The target is the pilus assembly protein PilZ from an unclassified Lysobacter: MNLPGAGGARQAIQTLALTTIDEVYAAYMPFVKHGGLFLKTTKRYSLGDPVFLVVTLPSSTERHAVACHVCWYTPARAQESRVEGIGLQFDDTNEAATLRGQIENLLAGRESESPTATL

The starting binder is a nanobody of 122 residues: QVQLQESGGGLVQAGGSLRLSCAASGRTSSIRFAGWFRQAPGKEREFVAAFLWGTGGRYNADSVKGRFTISRDNAKNTVSLQMNSLKPEDTAVYYCAAYNNVTFDPDKADYWGQGTQVTVSS

Predicted complex (target, then binder):
């Protein structure tokens, strides 16, 4: 549940260094409108909080700076098997679209882990 | 091969709550993300919510934001949708879906359930 503003502008800057294709695969949320990334964190956020995310992809020194907002906040809970963190939805920007495309290109060969045969 | 079976649908008054469950069986280790879709008569199927299987990252569509909560019980391979503050506009058949793909196409989930009816009366 989003809290009413406490006053003052709040713009978090977060970094996410994804150093392997497996890390990209684990973090990328293709079902999020405009794309999204899961960020493991114990910091507290509210839904809708703006986050400026600097992403580094495997085997690249390029830094992708994308505006996002928190689309999900999951505190650690023993009753559910989940990793504490937040889902970050990319804002509808050219920088986000570029990052999304590069992520999907990196992952293009990864999906072959499907079941043996679908009947 | 993954089989999905929904349960928990029914009739509920506006403002009420309902919890849907989706039991996954078979080769569930291949699932990358799973979620819920809904389809009202005469309308296109609409994405409702999904979550990332391994890490638990989640997303709700704007139409249900703040009212629905998706969760997973890893021990039971069950995906649940808690639906609060229900409105007549939420009336639809709800489908569980699972993906083992890296891209998202709402019409091309790798596995679909058979659907469960939710009816919200005013």
């Amino acid at each position: 549940m989003n809290l009413p503003g406490a006053g003052g502008a709040r713009q978090a800057i977060q970094t996410l260094a994804l150093t392997t294709i497996d890390e990209v695969y684990a973090a990328y949320m293709p079902f999020v409108k405009h794309g999204g990334l899961f960020l493991k964190t114990t910091k507290r956020y509210s839904l809708g909080d703006p986050v400026f995310l600097v992403v580094t992809l495997p085997s690249s020194t390029e830094r992708h700076a994308v505006a996002c907002h928190v689309c999900w906040y999951t505190p650690a809970r023993a009753q559910e098997s989940r990793v504490e963190g937040i889902g970050l939805q990319f804002d509808d920007t050219n920088e986000a679209a570029t990052l999304r495309g590069q992520i999907e290109n990196l992952l293009a060969g990864r999906e072959s882990e499907s079941p043996t045969a679908t009947l | 091969q993954v089989q999905l079976q929904e349960s928990g649908g029914g009739l509920v008054q506006a403002g009420g709550s309902l919890r849907l469950s989706c039991a996954a069986s078979g080769r569930t280790s291949s699932i990358r993300f799973a979620g819920w879709f809904r389809q009202a008569p005469g309308k296109e199927r609409e994405f409702v919510a999904a979550f990332l299987w391994g890490t638990g990252g989640r997303y709700n569509a704007d139409s249900v934001k703040g009212r629905f909560t998706i969760s997973r019980d890893n021990a039971k391979n069950t995906v649940s949708l808690q639906m609060n503050s229900l409105k007549p506009e939420d009336t639809a058949v709800y489908y569980c879906a699972a993906y083992n793909n890296v891209t998202f196409d709402p019409d091309k989930a790798d596995y679909w359930g058979q659907g469960t009816q939710v009816t919200v009366s005013s």

The site centres on a target loop running from Tyr28 to Lys33, largely hydrophobic and including Pro30 and Phe31. Around it lie the target's helical Tyr25, Ala26 and Leu107, and a strand surface carrying Phe38, Cys71, Trp72 and Gln89. The nanobody meets it with all three binding loops, CDR1, CDR2 and CDR3. Numbering is sequential along each chain and follows no antibody scheme.

Every structure and every effect on binding here comes from computation, with no experiment behind it. All mutations are in the binder, and each candidate is built on and compared with the incumbent, the best design so far.

Q: Ala50 in CDR2 rests against the target's Phe31. Is predicted binding stronger or weaker with Ala50Leu?

A: Much weaker, and the starting design remains the incumbent. The candidate has no reliable placement on the target. Leucine is hydrophobic too, but the space beside Phe31 probably holds little more than a methyl group.

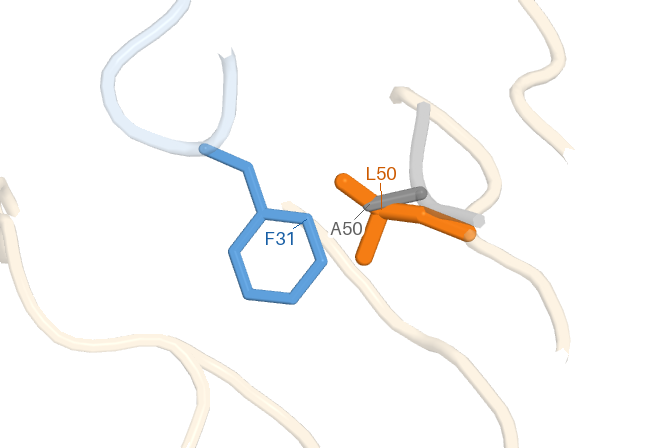
Ala50Leu beside the target's Phe31, with the old side chain gray, the new one orange and target residues blue. Dashes in these pictures mark polar contacts in a single prediction; the text goes by what most predictions agree on, which may be fewer bonds.

Q: Val102 in CDR3 lies against the target's Leu107 and Glu111. Would you rate Val102Tyr as positive, negative or null for predicted affinity?

A: Strongly negative, most likely. No convincing complex forms, which suggests that a long aromatic side chain cannot fit where the compact valine sits.

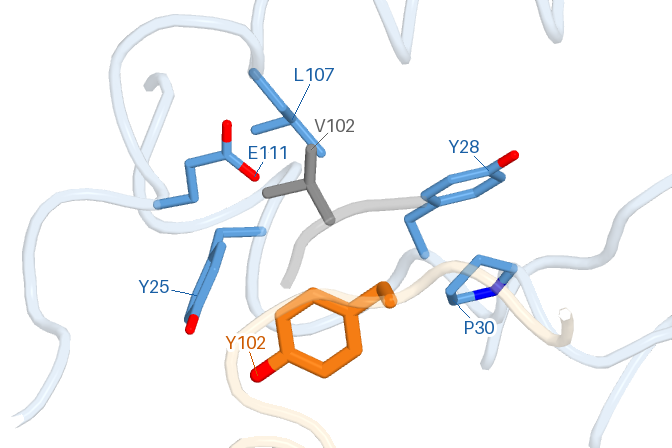
Val102Tyr laid onto the earlier design's pose, near the target's Tyr28, Pro30, Leu107 and Glu111.

Q: In CDR2, Leu52 contacts the target's Ala27, Met29 and Phe31, while Arg58 leans on its Trp72 and forms a salt bridge with its Glu80. How would you characterise Leu52Phe with Arg58Thr?

A: Predicted binding is badly impaired. The binder's position becomes uncertain. Crowding at 52 and the loss of arginine's contacts are both plausible causes, and this pair cannot separate them.

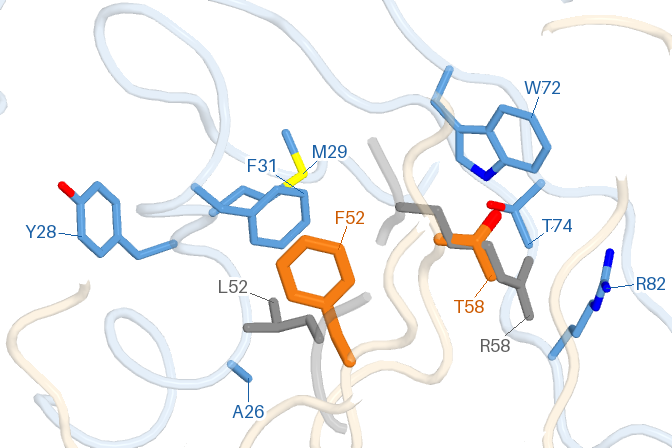
Leu52Phe and Arg58Thr near the target's Met29, Phe31 and Trp72.

Q: Tyr59 in CDR2 spans the target's Phe31, Val32 and Cys71. Does Tyr59Gln improve modelled recognition?

A: No, modelled recognition worsens sharply. No trustworthy pose emerges. Glutamine can still make hydrogen bonds, but it lacks the broad ring that presumably bridges the target's loop and strand.

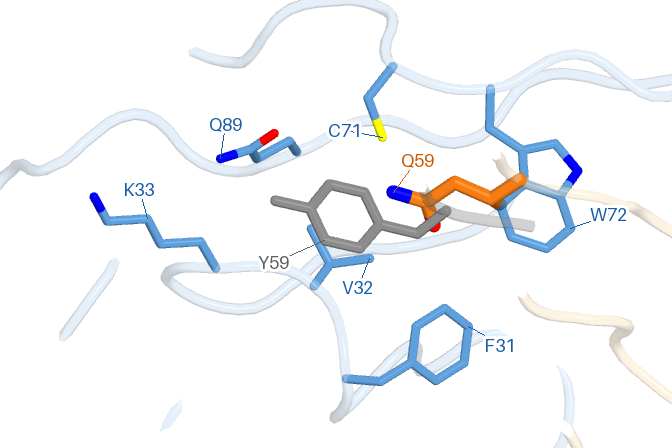
Tyr59Gln among the target's Phe31, Val32, Lys33, Cys71 and Gln89.

Q: Now take Arg58Thr alone, replacing the arginine that meets the target's Trp72 and Glu80. Is it likely to harm binding?

A: Yes, severe harm is predicted, even with Leu52 intact. The complex is again poorly defined. Threonine is probably too short to reach Glu80, and its branch close to the backbone may sit awkwardly by Trp72.

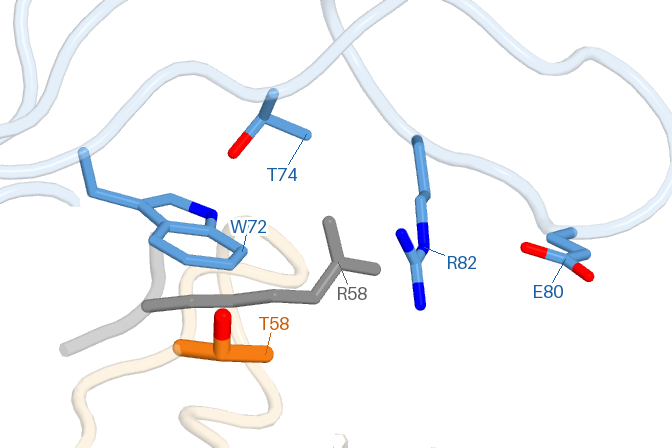
Arg58Thr with the target's Trp72, Thr74, Glu80 and Arg82.

Q: Thr55 in CDR2 hydrogen-bonds to the backbone of the target's Ala26 and nestles against that residue and Phe38. True or false: Thr55Ser would favor predicted binding.

A: False; it is predicted to disfavor binding, though less drastically than the earlier mutations. There is no dependable pose to inspect. Serine keeps the hydroxyl, so the likely loss is the packing of threonine's methyl group.

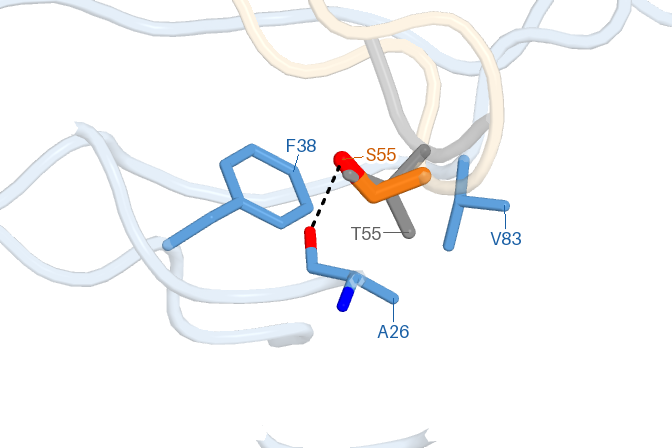
Thr55Ser with the target's Ala26, Phe38 and Val83.

Q: Arg58Asp reverses the charge facing the target's Trp72 and Glu80, and Asn101Gln lengthens a CDR3 residue that grazes its Glu111. Together, do they make predicted binding stronger or weaker?

A: Weaker, so the starting design still stands. The candidate finds no settled position. Aspartate could repel Glu80, yet this pair fares less badly than Arg58Thr, so charge alone seems not to explain position 58.

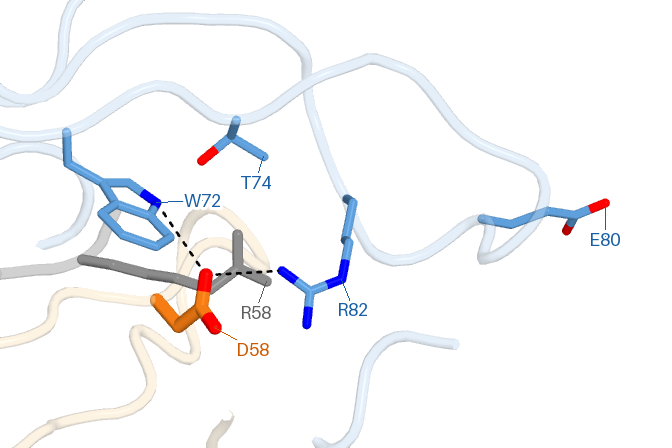
Arg58Asp with the target's Trp72, Thr74, Glu80 and Arg82.

Q: Arg32 in CDR1 hydrogen-bonds to the backbone of the target's Tyr25 and Tyr28 and lies against Tyr25 and Pro30. Arg58 still meets the target's Trp72 and Glu80. Is Arg32Tyr with Arg58Ala positive, negative or null for predicted affinity?

A: Strongly positive, most likely, and both mutations pass into the new incumbent. Tyr32 keeps the same hydrogen-bond and packing partners. Ala58 gives up the salt bridge but still touches Trp72, and the binder's Val102 gains contact with the target's Tyr28.

A rigid ring may suit the surface of Tyr25 and Pro30 better than a flexible, charged chain does. Neither mutation is tested alone, so the credit belongs to the pair, but in this setting the salt bridge is dispensable.

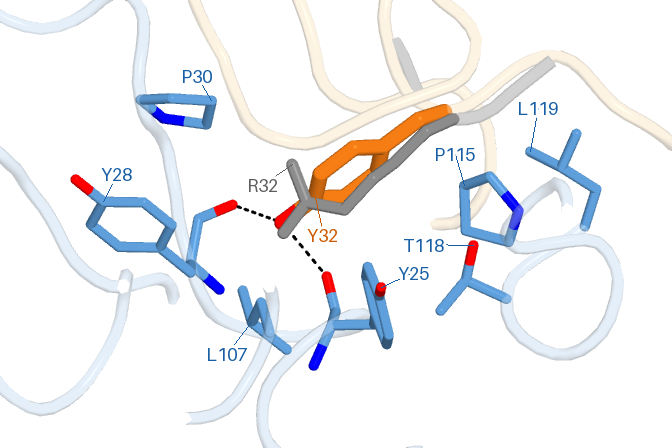
Arg32Tyr near the target's Tyr25, Tyr28 and Pro30.

Q: Phe33 in CDR1 presses on the target's Pro30 and Phe31. How would you characterise the outcome of Phe33Tyr?

A: Greatly impaired binding, by prediction. Tyr33 touches the same residues, so the contacts do not explain the drop. One possibility is that the added hydroxyl is buried without a hydrogen-bond partner.

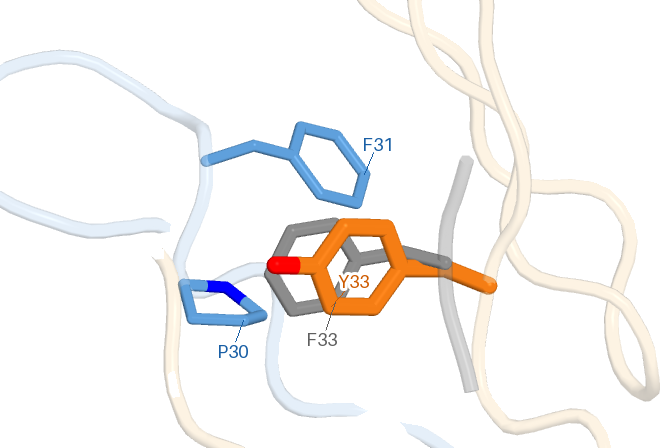
Phe33Tyr against the target's Pro30 and Phe31.

Q: Ala58 touches the target's Trp72, and Phe104 in CDR3 covers its Pro30 and Phe31. Does Ala58Ile with Phe104Arg confer better modelled recognition?

A: No, modelled recognition is far worse. No credible arrangement is found. Arginine would put a charge on a hydrophobic patch, while isoleucine branches near the backbone as threonine does, and either could be responsible.

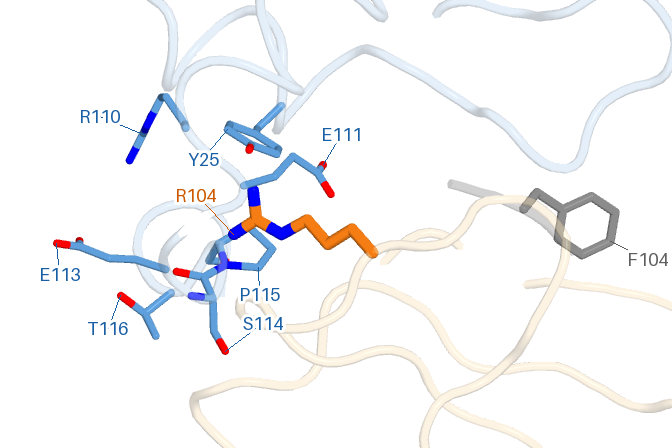
Phe104Arg laid onto the earlier design's pose, with the target's Tyr25, Arg110, Glu111 and Glu113.

Q: In the incumbent, Asn101 rests against the target's Glu111. Is Asn101Ser likely to be harmful to binding?

A: No, it is predicted to be about neutral, and the incumbent keeps its asparagine. Serine only brushes Glu111, which suggests that close packing there contributes little.

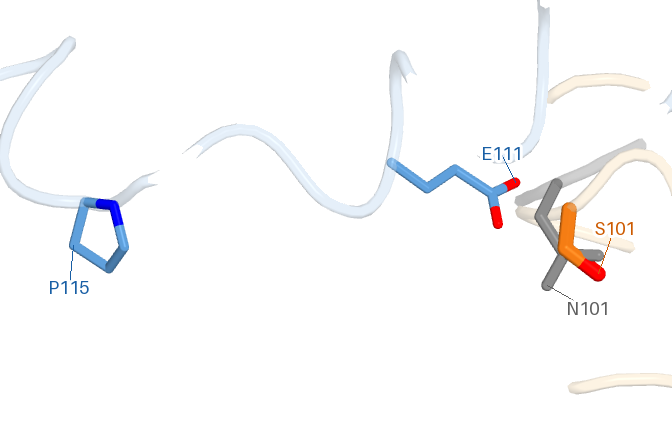
Asn101Ser with the target's Glu111 and Pro115.

Q: Ser30 in CDR1 skims the target's Leu119, and Tyr32 engages its Tyr25, Tyr28 and Pro30. True or false: Ser30Asn with Tyr32Leu would favor predicted binding.

A: False; the pair is expected to disfavor binding heavily. The binder cannot be placed with confidence. Leucine has neither tyrosine's flat ring nor its hydroxyl, a plausible cause, although the mutation at 30 may contribute.

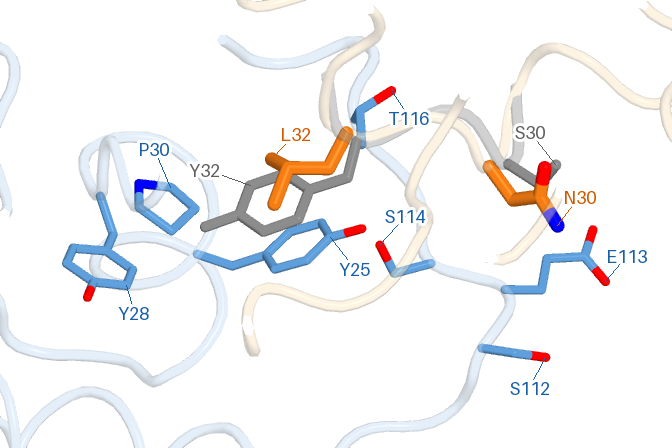
Tyr32Leu and Ser30Asn near the target's Tyr25, Tyr28, Pro30 and Ser112.

Q: Tyr32 has those same partners, while Val102 contacts the target's Tyr28, Pro30 and Leu107 and makes a backbone hydrogen bond to its Glu111. Which word fits predicted binding after Tyr32Lys with Val102Ile, stronger or weaker?

A: Weaker, by a wide margin. No clear binding mode remains. Lysine returns a flexible, charged chain to 32, and isoleucine adds bulk in what may be a tight space. Their shares of the loss are unknown.

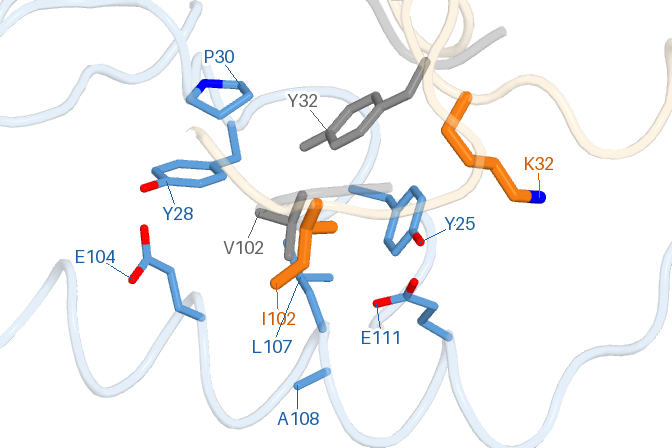
Val102Ile and Tyr32Lys among the target's Tyr25, Tyr28, Pro30, Leu107 and Glu111.

Q: Tyr59 now reaches the target's Phe31, Val32, Lys33, Cys71 and Gln89, and Ser30 just reaches its Leu119. How do you rate Ser30Gly with Tyr59Ile for predicted affinity: positive, negative or null?

A: Very negative, most likely. The pose is unreliable. Together with Tyr59Gln, this suggests that 59 needs the reach of a ring as well as hydrophobicity, though glycine might also loosen CDR1.

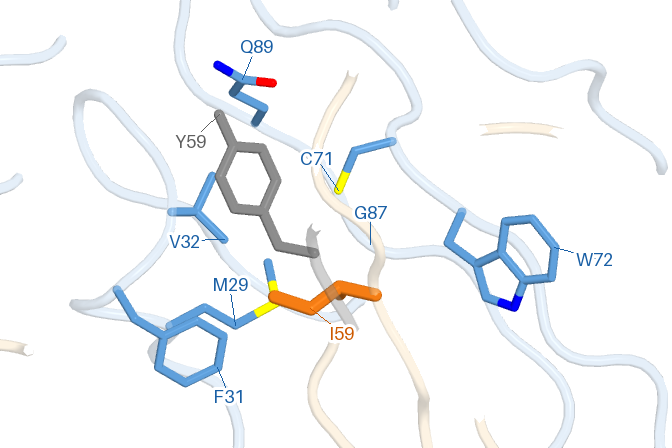
Tyr59Ile near the target's Phe31, Val32, Cys71, Trp72 and Gln89.

Q: Return to Asn101, lying against the target's Glu111. How would you characterise Asn101Phe?

A: Computed binding is severely impaired. Phenylalanine still contacts Glu111, so the contacts offer no clear explanation. A large nonpolar ring may be a poor neighbour for a carboxylate, where small, polar asparagine and serine are both tolerated.

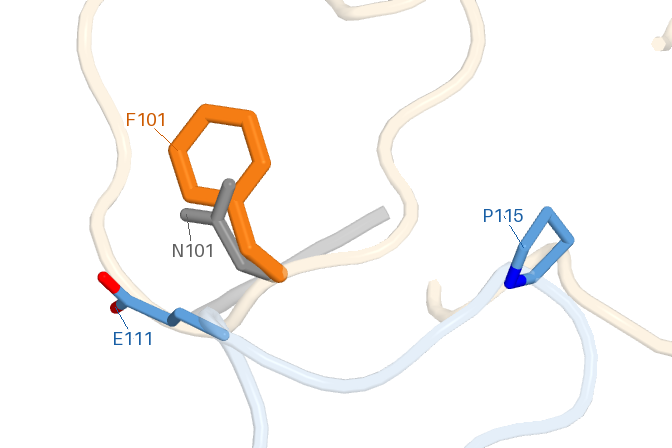
Asn101Phe with the target's Glu111 and Pro115.

Q: Tyr32 meets the target's Tyr25, Tyr28 and Pro30, and Phe104 meets its Pro30 and Phe31. Does Tyr32Arg with Phe104Asp improve modelled recognition?

A: No, modelled recognition falls steeply. No well-defined complex results. Trading rings for charges around Pro30 probably costs hydrophobic packing, but neither mutation is isolated.

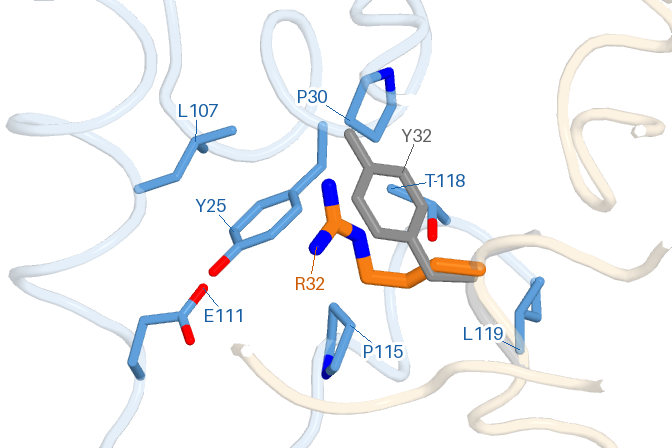
Tyr32Arg laid onto the earlier design's pose, near the target's Tyr25, Pro30 and Leu107.

Q: Asn100 in CDR3 makes no lasting contact with the target. Is Asn100Arg likely to harm binding?

A: No, it is predicted to be beneficial, and it joins the incumbent. Arg100 lightly touches the target's Ser112, while the binder's Val102 loses its backbone hydrogen bond to Glu111. These contacts hardly account for a gain. Longer-range attraction to the target's Glu111 and Glu113 is one possibility.

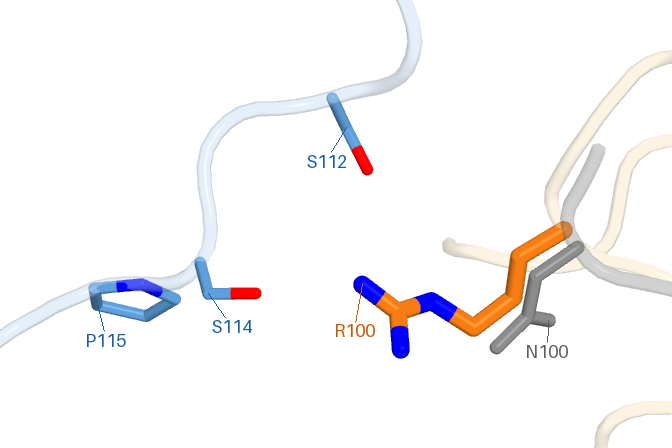
Asn100Arg with the target's Ser112, Ser114 and Pro115.

The best design overall carries Arg32Tyr, Arg58Ala and Asn100Arg, and is predicted to bind far better than the start, with a confidently modelled interface: QVQLQESGGGLVQAGGSLRLSCAASGRTSSIYFAGWFRQAPGKEREFVAAFLWGTGGAYNADSVKGRFTISRDNAKNTVSLQMNSLKPEDTAVYYCAAYRNVTFDPDKADYWGQGTQVTVSS

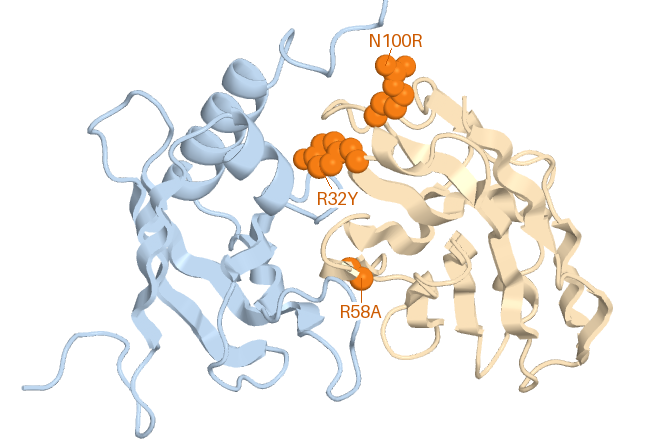
The whole final complex, with the target pale blue, the binder pale orange and the side chains that differ from the start as orange spheres.

What does this target want from a binder? The predictions favor a close hydrophobic fit around its Pro30 and Phe31. The binder's Phe33 and Phe104 touch both, while Ala50, Leu52, Tyr59 and the framework residue Phe47 gather around Phe31. Tyr59 extends that surface to the target's Cys71 and Gln89, and the framework's Asp62 adds a salt bridge to the target's Lys33. At binder position 32 the favored residue is tyrosine, seen together with Ala58, which combines packing on the target's Tyr25 and Pro30 with a hydrogen bond to the backbone of its Tyr28.

Between the binder's rings, the predictions favor compact side chains: alanine at 50, threonine at 55 and valine at 102. At the edge, they accept asparagine or serine at 101 and prefer arginine to asparagine at 100.

They argue against leucine at 50, an aromatic ring at 101 or 102, an added hydroxyl at 33, a lost methyl at 55, threonine at 58 and removal of the ring at 59. Charge at 104 and replacement of Tyr32 also look unfavorable, although that evidence comes only from paired mutations.